User: The target is a thioredoxin family protein from Candidatus Coproplasma.

Target sequence: MTDKIDDRICLVEIGGEACAGCHALMPEAREAAKKFKIPFYYFDAGEAEELVTKWQVSAVPSLYIVADGAPFASCRGYQPQEILEIWIENKLQEHSNVK

Starting binder: MSSFREFFEEAKKGGNFKEAAILLLRKFKKIQKRSKRKEREEYGIVIDEEDFRDLRWEVFSSFLKRFADSKDSMSEEKLRRLFLEVFNSP

Structure prediction before any mutation:
């Protein structure tokens, strides 16, 4: 499961099977990730127990910006694409430290 | 360059930093209103207001820090009051 997360930057949603908010977030997050040309992955919390434990996921849906297999930013709940785009841009800039 | 960056820079040319920040917050609130209506009508969900507000503050404050010139005078405290005024009003 985690070995499919690239060494590069990616966006990961942890969601749930019977979770309407997770399904609402998924297309918004996918489009936001596409703008920055980073992969988007969706994992069901019940099928990704290792990630849920490792990242201490407390609620679904949740989003993580991941670098080298470790999250460096997260948010909870449904968020619209336009806001996610700004969030991702800001976090990528902060992660670079110089830019 | 993001469309929000272009929007903010153009607004700054037409006024000042505070006016541009207000316009940006109104744009965020318009997105919020559209999203809440869309979410109720398409997905039948209730948005958690705390999660929604917290990300908006983070996004707004970080965006303005990135694009504030050294001559811009609005403190973080003033920005937070402005944010809360816009997003806590009915």
């Amino acid at each position: 499961m985690t070995d499919k997360i690239d060494d590069r930057i990616c966006l990961v949603e942890i969601g749930g099977e019977a979770c309407a908010g997770c399904h609402a977030l998924m297309p918004e997050a996918r489009e936001a990730a596409k703008k920055f040309k980073i992969p988007f992955y969706y994992f069901d919390a019940g099928e990704a127990e290792e990630l849920v434990t490792k990242w201490q996921v407390s609620a679904v849906p949740s989003l993580y910006i991941v670098a080298d297999g470790a999250p460096f930013a997260s948010c909870r709940g449904y968020q619209p694409q336009e806001i996610l785009e700004i969030w991702i841009e800001n976090k990528l800039q902060e992660h670079s430290n110089v830019k | 360059m993001s469309s929000f960056r272009e929007f903010f820079e153009e607004a700054k040319k037409g006024g000042n930093f505070k006016e541009a920040a207000i316009l940006l917050l109104r744009k965020f609130k318009k997105i919020q209103k559209r999203s809440k209506r869309k979410e109720r009508e398409e997905y039948g969900i209730v948005i958690d207001e705390e999660d929604f507000r917290d990300l908006r503050w983070e996004v707004f404050s970080s965006f303005l820090k990135r694009f504030a010139d050294s001559k811009d005078s609005m403190s973080e405290e003033k920005l937070r009051r402005l944010f809360l005024e816009v997003f806590n009003s009915p």

Advisor: Every structure and binding outcome here is computed rather than measured.

User: What does Y43E/E58L do? Binder Tyr43 touches target Ala24, and binder Glu58 pairs with target Lys91.

Advisor: It is predicted to weaken binding. No reliable pose emerges, and either the lost aromatic contact or the lost salt bridge could be responsible.

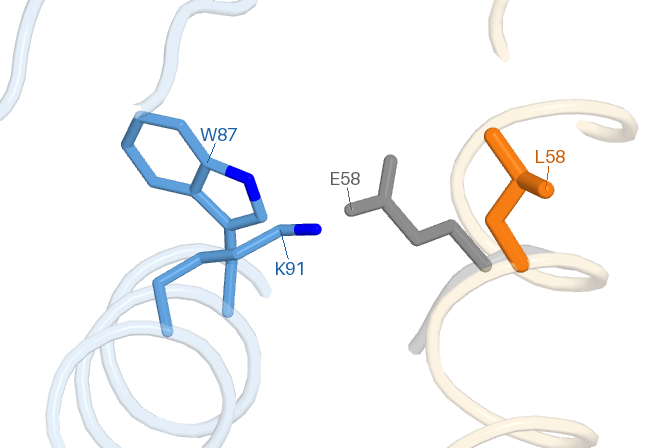
E58L near target Trp87 and Lys91, with the old side chain gray, the new one orange and target residues blue. Each close-up shows one of several predicted models, with close polar atoms joined by dashes; the text goes by what most predictions agree on, which may be fewer bonds.

User: And L55N? Leu55, in the binder's third helix, contacts target Cys75, Gln79, Ile83 and Trp87.

Advisor: The modelled interface deteriorates sharply, and the binder's placement becomes uncertain. Polar asparagine probably suits this largely hydrophobic pocket poorly.

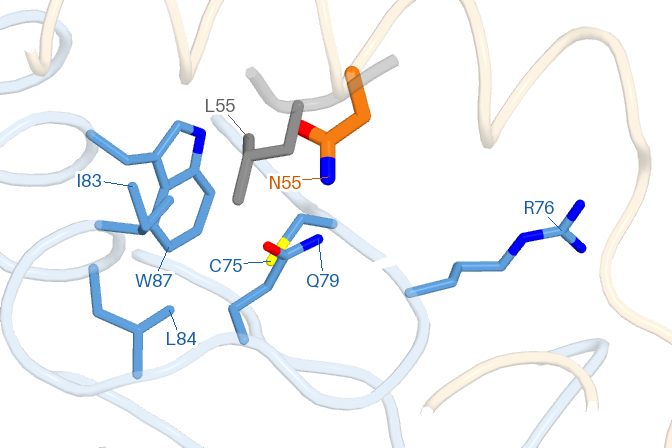
L55N among target Cys75, Gln79, Ile83 and Trp87.

User: What about Y43L, replacing the second-helix ring beside target Ala24?

Advisor: This candidate is predicted to bind more weakly, with no dependable pose. Hydrophobicity alone apparently cannot substitute for tyrosine's broad ring.

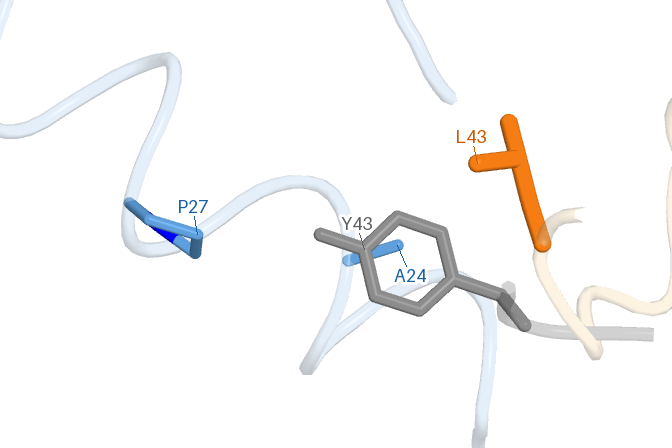
Y43L near target Ala24 and Pro27.

User: How does E39Q fare? Binder Glu39 touches and hydrogen-bonds to target Tyr78, close to the like-charged target Glu28.

Advisor: Predicted binding is essentially unchanged. Glutamine keeps both Tyr78 interactions and removes the charge, suggesting that the repulsion costs little.

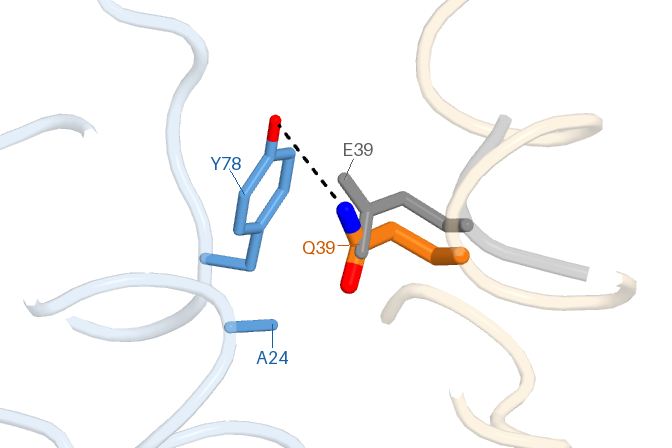
E39Q beside target Ala24 and Tyr78.

User: And E58W/V59Y? Binder Glu58 pairs with target Lys91, while binder Val59 meets target Ile86 and Trp87.

Advisor: The pair is predicted to destabilize the complex severely. No clear arrangement remains. Two large rings may crowd the target helix, though their effects cannot be separated.

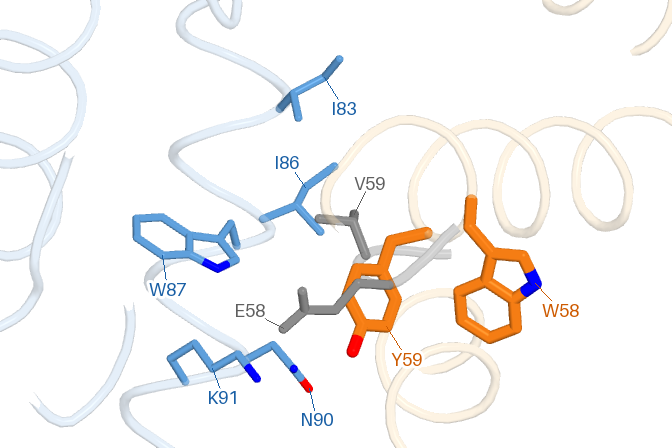
E58W/V59Y facing target Ile86, Trp87 and Lys91.

User: What about R34Q/R66Y? Binder Arg34 pairs with target Glu82. Binder Arg66 pairs with target Glu89, hydrogen-bonds to Asn90 and touches Gln93.

Advisor: The modelled interaction holds level, so the starting design stays. Gln34 has no lasting partner, Tyr66 touches target Gln93 and Glu94, and binder Asp51 loses its backbone hydrogen bond to target Gln79. The ring's contacts may offset the lost polar links.

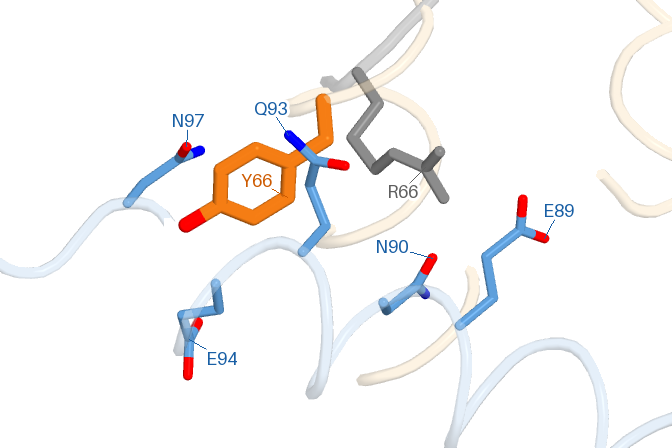
R66Y near target Glu89, Asn90, Gln93 and Glu94.

User: What does L55W do where leucine meets target Cys75, Gln79, Ile83 and Trp87?

Advisor: The modelled interaction gets much weaker, without a settled pose. Tryptophan is probably too bulky; taken with asparagine, this suggests that both size and hydrophobicity matter.

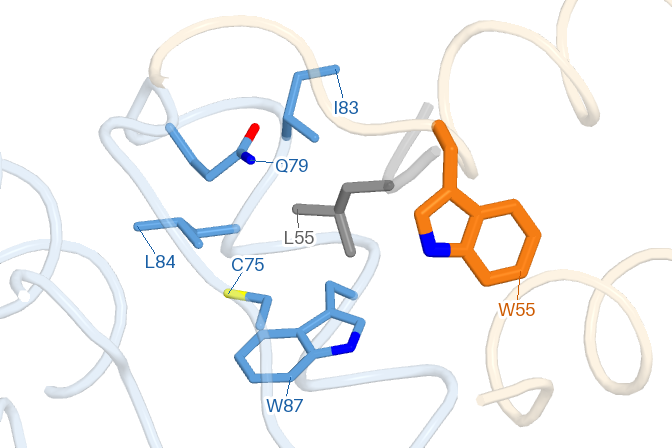
L55W overlaid on the earlier pose, near target Cys75, Ile83 and Trp87.

User: And F63N? Phe63, in the binder's third helix, rests against target Ile86.

Advisor: It is predicted to weaken binding, leaving the docking uncertain. A small amide probably covers the isoleucine poorly.

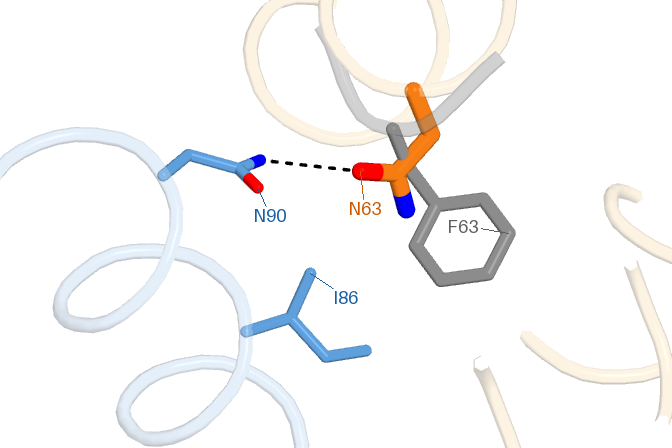
F63N beside target Ile86 and Asn90.

User: How about I31M? Ile31, in the binder's second helix, contacts target Pro80, Glu82 and Ile83.

Advisor: This candidate is predicted to bind far more weakly and has no trustworthy pose. Both side chains are hydrophobic, so isoleucine's compact, branched shape may be what counts.

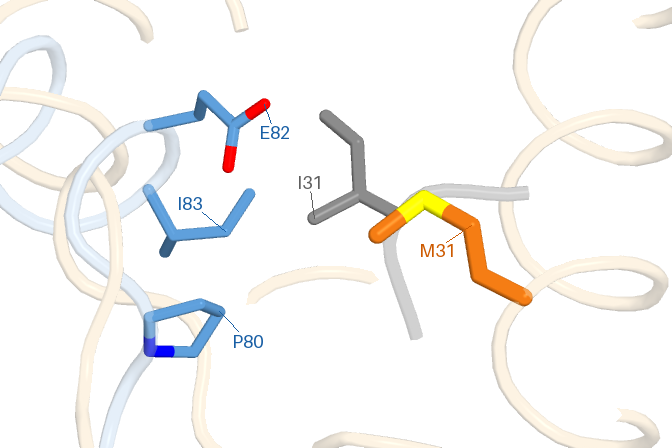
I31M overlaid on the earlier pose, near target Pro80, Glu82 and Ile83.

User: What about F63L, at the ring touching target Ile86?

Advisor: The modelled interface deteriorates, and no firm placement emerges. Leucine is nonpolar but may lack phenylalanine's reach and flat face.

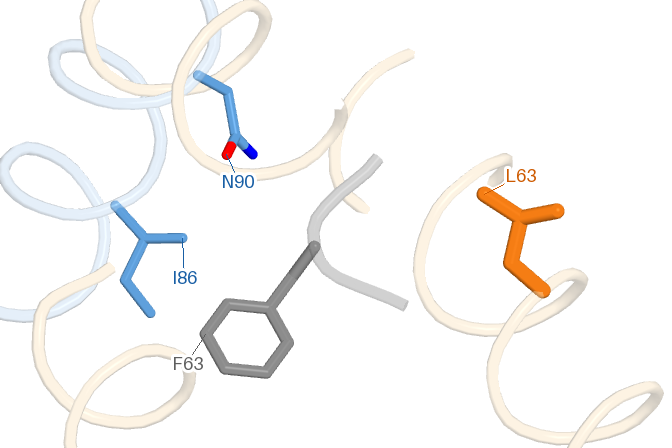
F63L overlaid on the earlier pose, near target Ile86 and Asn90.

User: And Y43I/F63W, at the binder's contacts with target Ala24 and Ile86?

Advisor: Together they are predicted to destabilize the complex greatly, leaving its geometry unresolved. Isoleucine may cover too little and tryptophan demand too much room, but neither is tested alone.

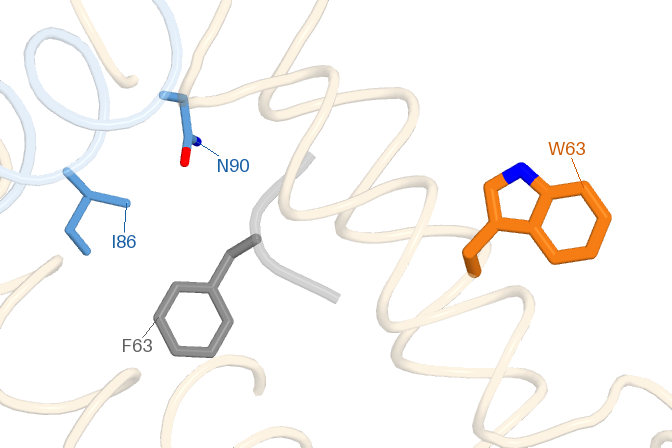
F63W overlaid on the earlier pose, near target Ile86 and Asn90.

User: What does F52L do? Phe52, in the binder's third helix, touches target Gln79 and Pro80.

Advisor: It is predicted to strengthen binding and becomes the current lead. Leu52 touches only Gln79, while binder Glu58 and Arg66 rest more closely against target Lys91 and Asn90, respectively. The smaller side chain may let the helix seat better.

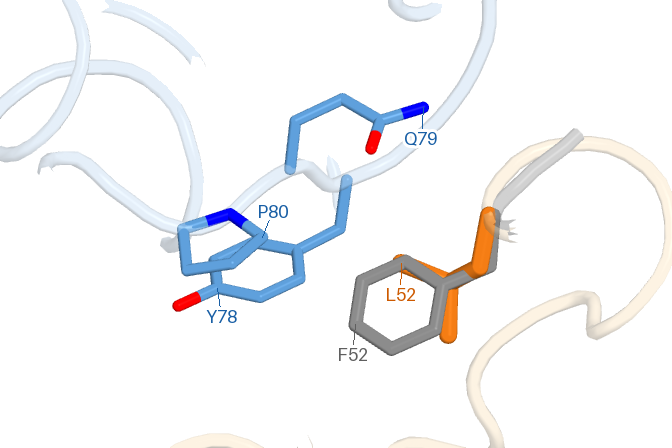
F52L beside target Tyr78, Gln79 and Pro80.

User: And R66M on that lead? Binder Arg66 pairs with target Glu89, hydrogen-bonds to Asn90 and touches Gln93.

Advisor: The modelled interaction gets weaker. Methionine still touches Asn90 and Gln93 but forms neither polar link, and contacts shift elsewhere, with binder Ile31 leaving target Pro80. The lost links may matter, although the earlier Tyr66 candidate tolerates their absence.

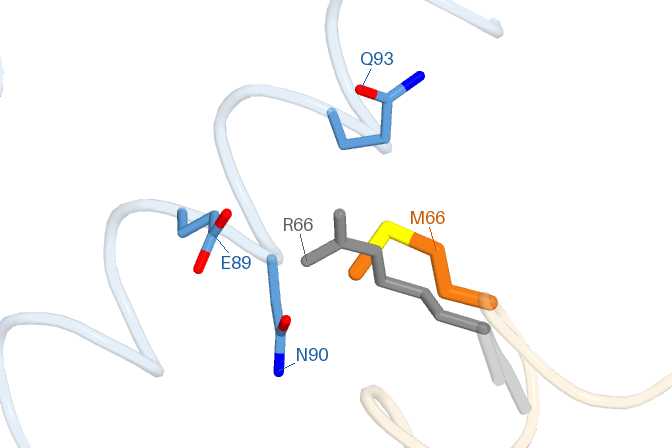
R66M near target Glu89, Asn90 and Gln93.

User: What about K38E? Lys38, in the binder's second helix, forms a salt bridge with target Glu28.

Advisor: It is predicted to weaken binding drastically, with no credible pose. Reversing the charge probably turns attraction into repulsion.

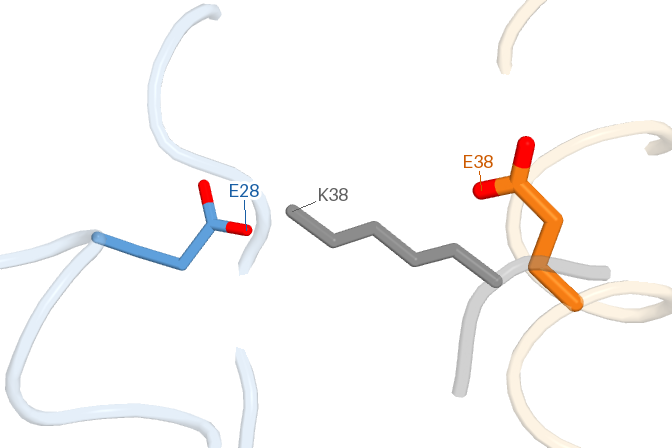
K38E overlaid on the earlier pose, near target Glu28.

User: How does R56F fare? In the current lead, binder Arg56 touches target Ile83.

Advisor: This candidate is predicted to bind much more tightly and becomes the current lead, retaining F52L. Phe56 covers both Pro80 and Ile83 of the target, a nonpolar patch that plausibly prefers a ring to a charge. Among other shifts, binder Val59 reaches target Ile83, and binder Lys38 trades target Glu28 for Tyr78, so that salt bridge appears dispensable.

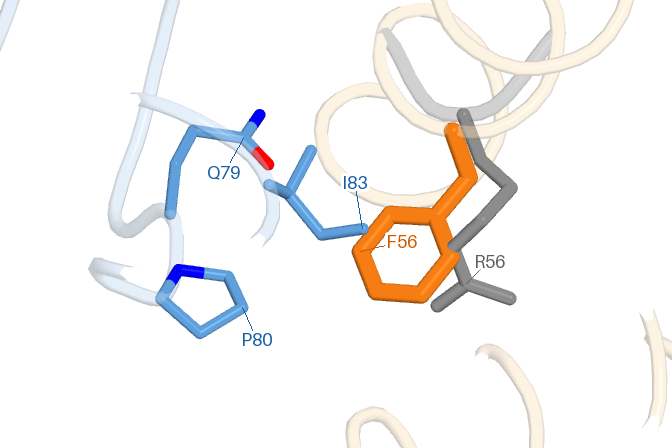
R56F beside target Gln79, Pro80 and Ile83.

User: And F4M? Phe4, in the binder's first helix, contacts target Ile86.

Advisor: Predicted binding stays about the same, and the lead stands. Methionine keeps the contact, so a ring seems unnecessary here.

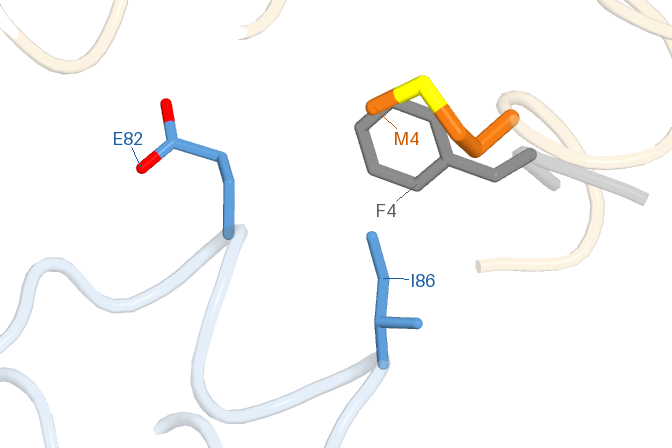
F4M near target Glu82 and Ile86.

User: What about D51A? Binder Asp51 now pairs with target Arg76, touches Gly77 and makes a backbone hydrogen bond to Gln79.

Advisor: The modelled interaction is comparable, so Asp51 stays. Alanine still touches Arg76 and keeps the backbone bond. Binder Asp48 takes over the salt bridge, which may compensate.

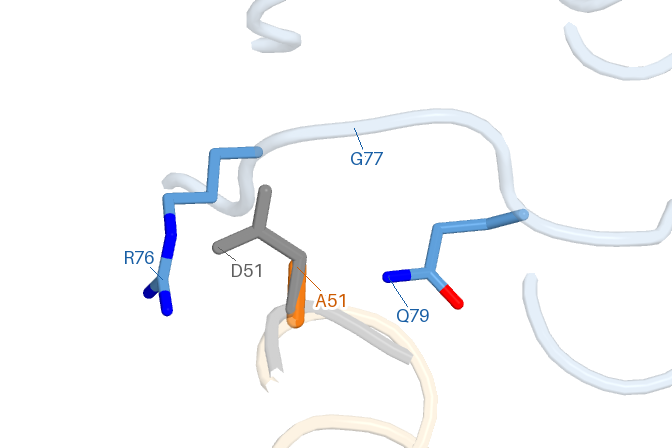
D51A near target Arg76, Gly77 and Gln79.

User: And F56Y, at the ring covering target Pro80 and Ile83?

Advisor: It is predicted to destabilize the complex. Tyrosine touches the same two residues, and the small shifts elsewhere offer no clear explanation. Its hydroxyl may be unwelcome beside this nonpolar patch.

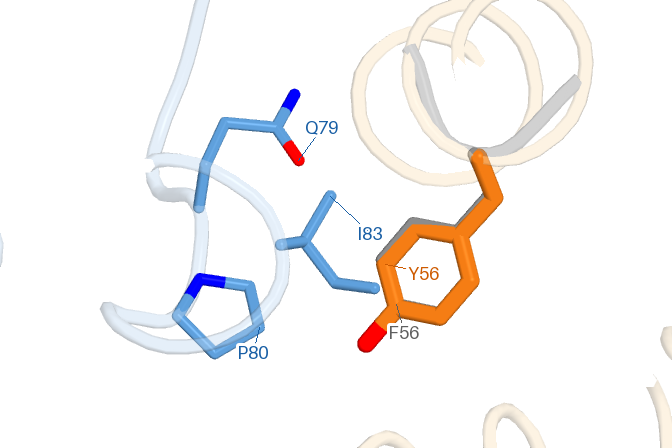
F56Y beside target Gln79, Pro80 and Ile83.

User: What does E39M/V59T do? Binder Glu39 now has no lasting target contact, while binder Val59 touches target Ile83, Ile86 and Trp87.

Advisor: The modelled interface improves, and both replacements join the current lead. Met39 reaches target Ala24 and Tyr78, while Thr59 keeps both isoleucines but leaves Trp87. Binder Lys38 also pairs with target Glu28 again. Methionine's added nonpolar contact is a plausible cause, but neither replacement is isolated.

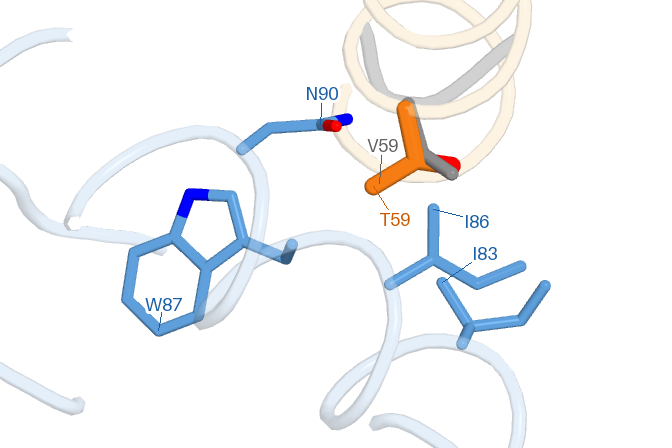
V59T near target Ile83, Ile86 and Trp87.

User: Which design comes out best overall?

Advisor: The one carrying E39M/F52L/R56F/V59T, which has a confidently modelled interface and is predicted to bind far more tightly than the start.

Final binder: MSSFREFFEEAKKGGNFKEAAILLLRKFKKIQKRSKRKMREEYGIVIDEEDLRDLFWETFSSFLKRFADSKDSMSEEKLRRLFLEVFNSP

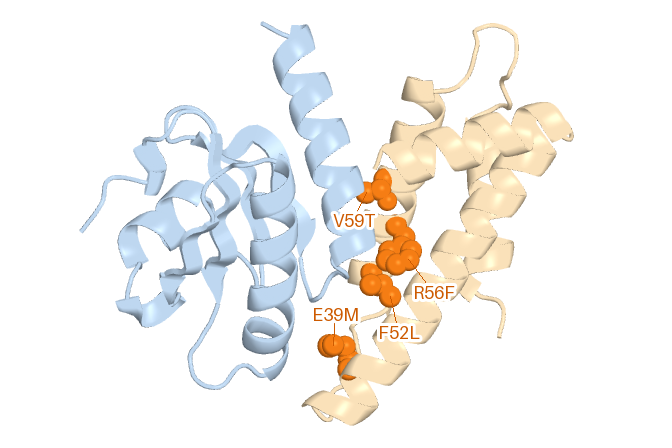
The whole final complex, with the target pale blue, the binder pale orange and side chains that differ from the start as orange spheres.

User: What does this target want from a binder?

Advisor: The predictions favor closely fitted hydrophobic side chains over target Pro80, Ile83, Ile86 and Trp87. On the binder, that means isoleucine at 31, leucine at 55 and phenylalanine at 56 and 63, with leucine preferred to phenylalanine at 52. Near target Ala24 and Tyr78, they favor binder Tyr43 and, as a pair, Met39 with a compact Thr59 over on the central patch.

Around that core, binder Lys38 and Arg66 complement target Glu28 and Glu89, although individual salt bridges can be dispensable. Binder positions 4 and 51 tolerate methionine and alanine, respectively.

The predictions argue against a negative charge at binder position 38, asparagine at 55 or 63, a hydroxyl on the ring at 56, and extra bulk at 55 or jointly at 58 and 59. Even hydrophobic replacements at 31, 43 and 63 are predicted to weaken binding, so shape appears to matter as much as chemistry.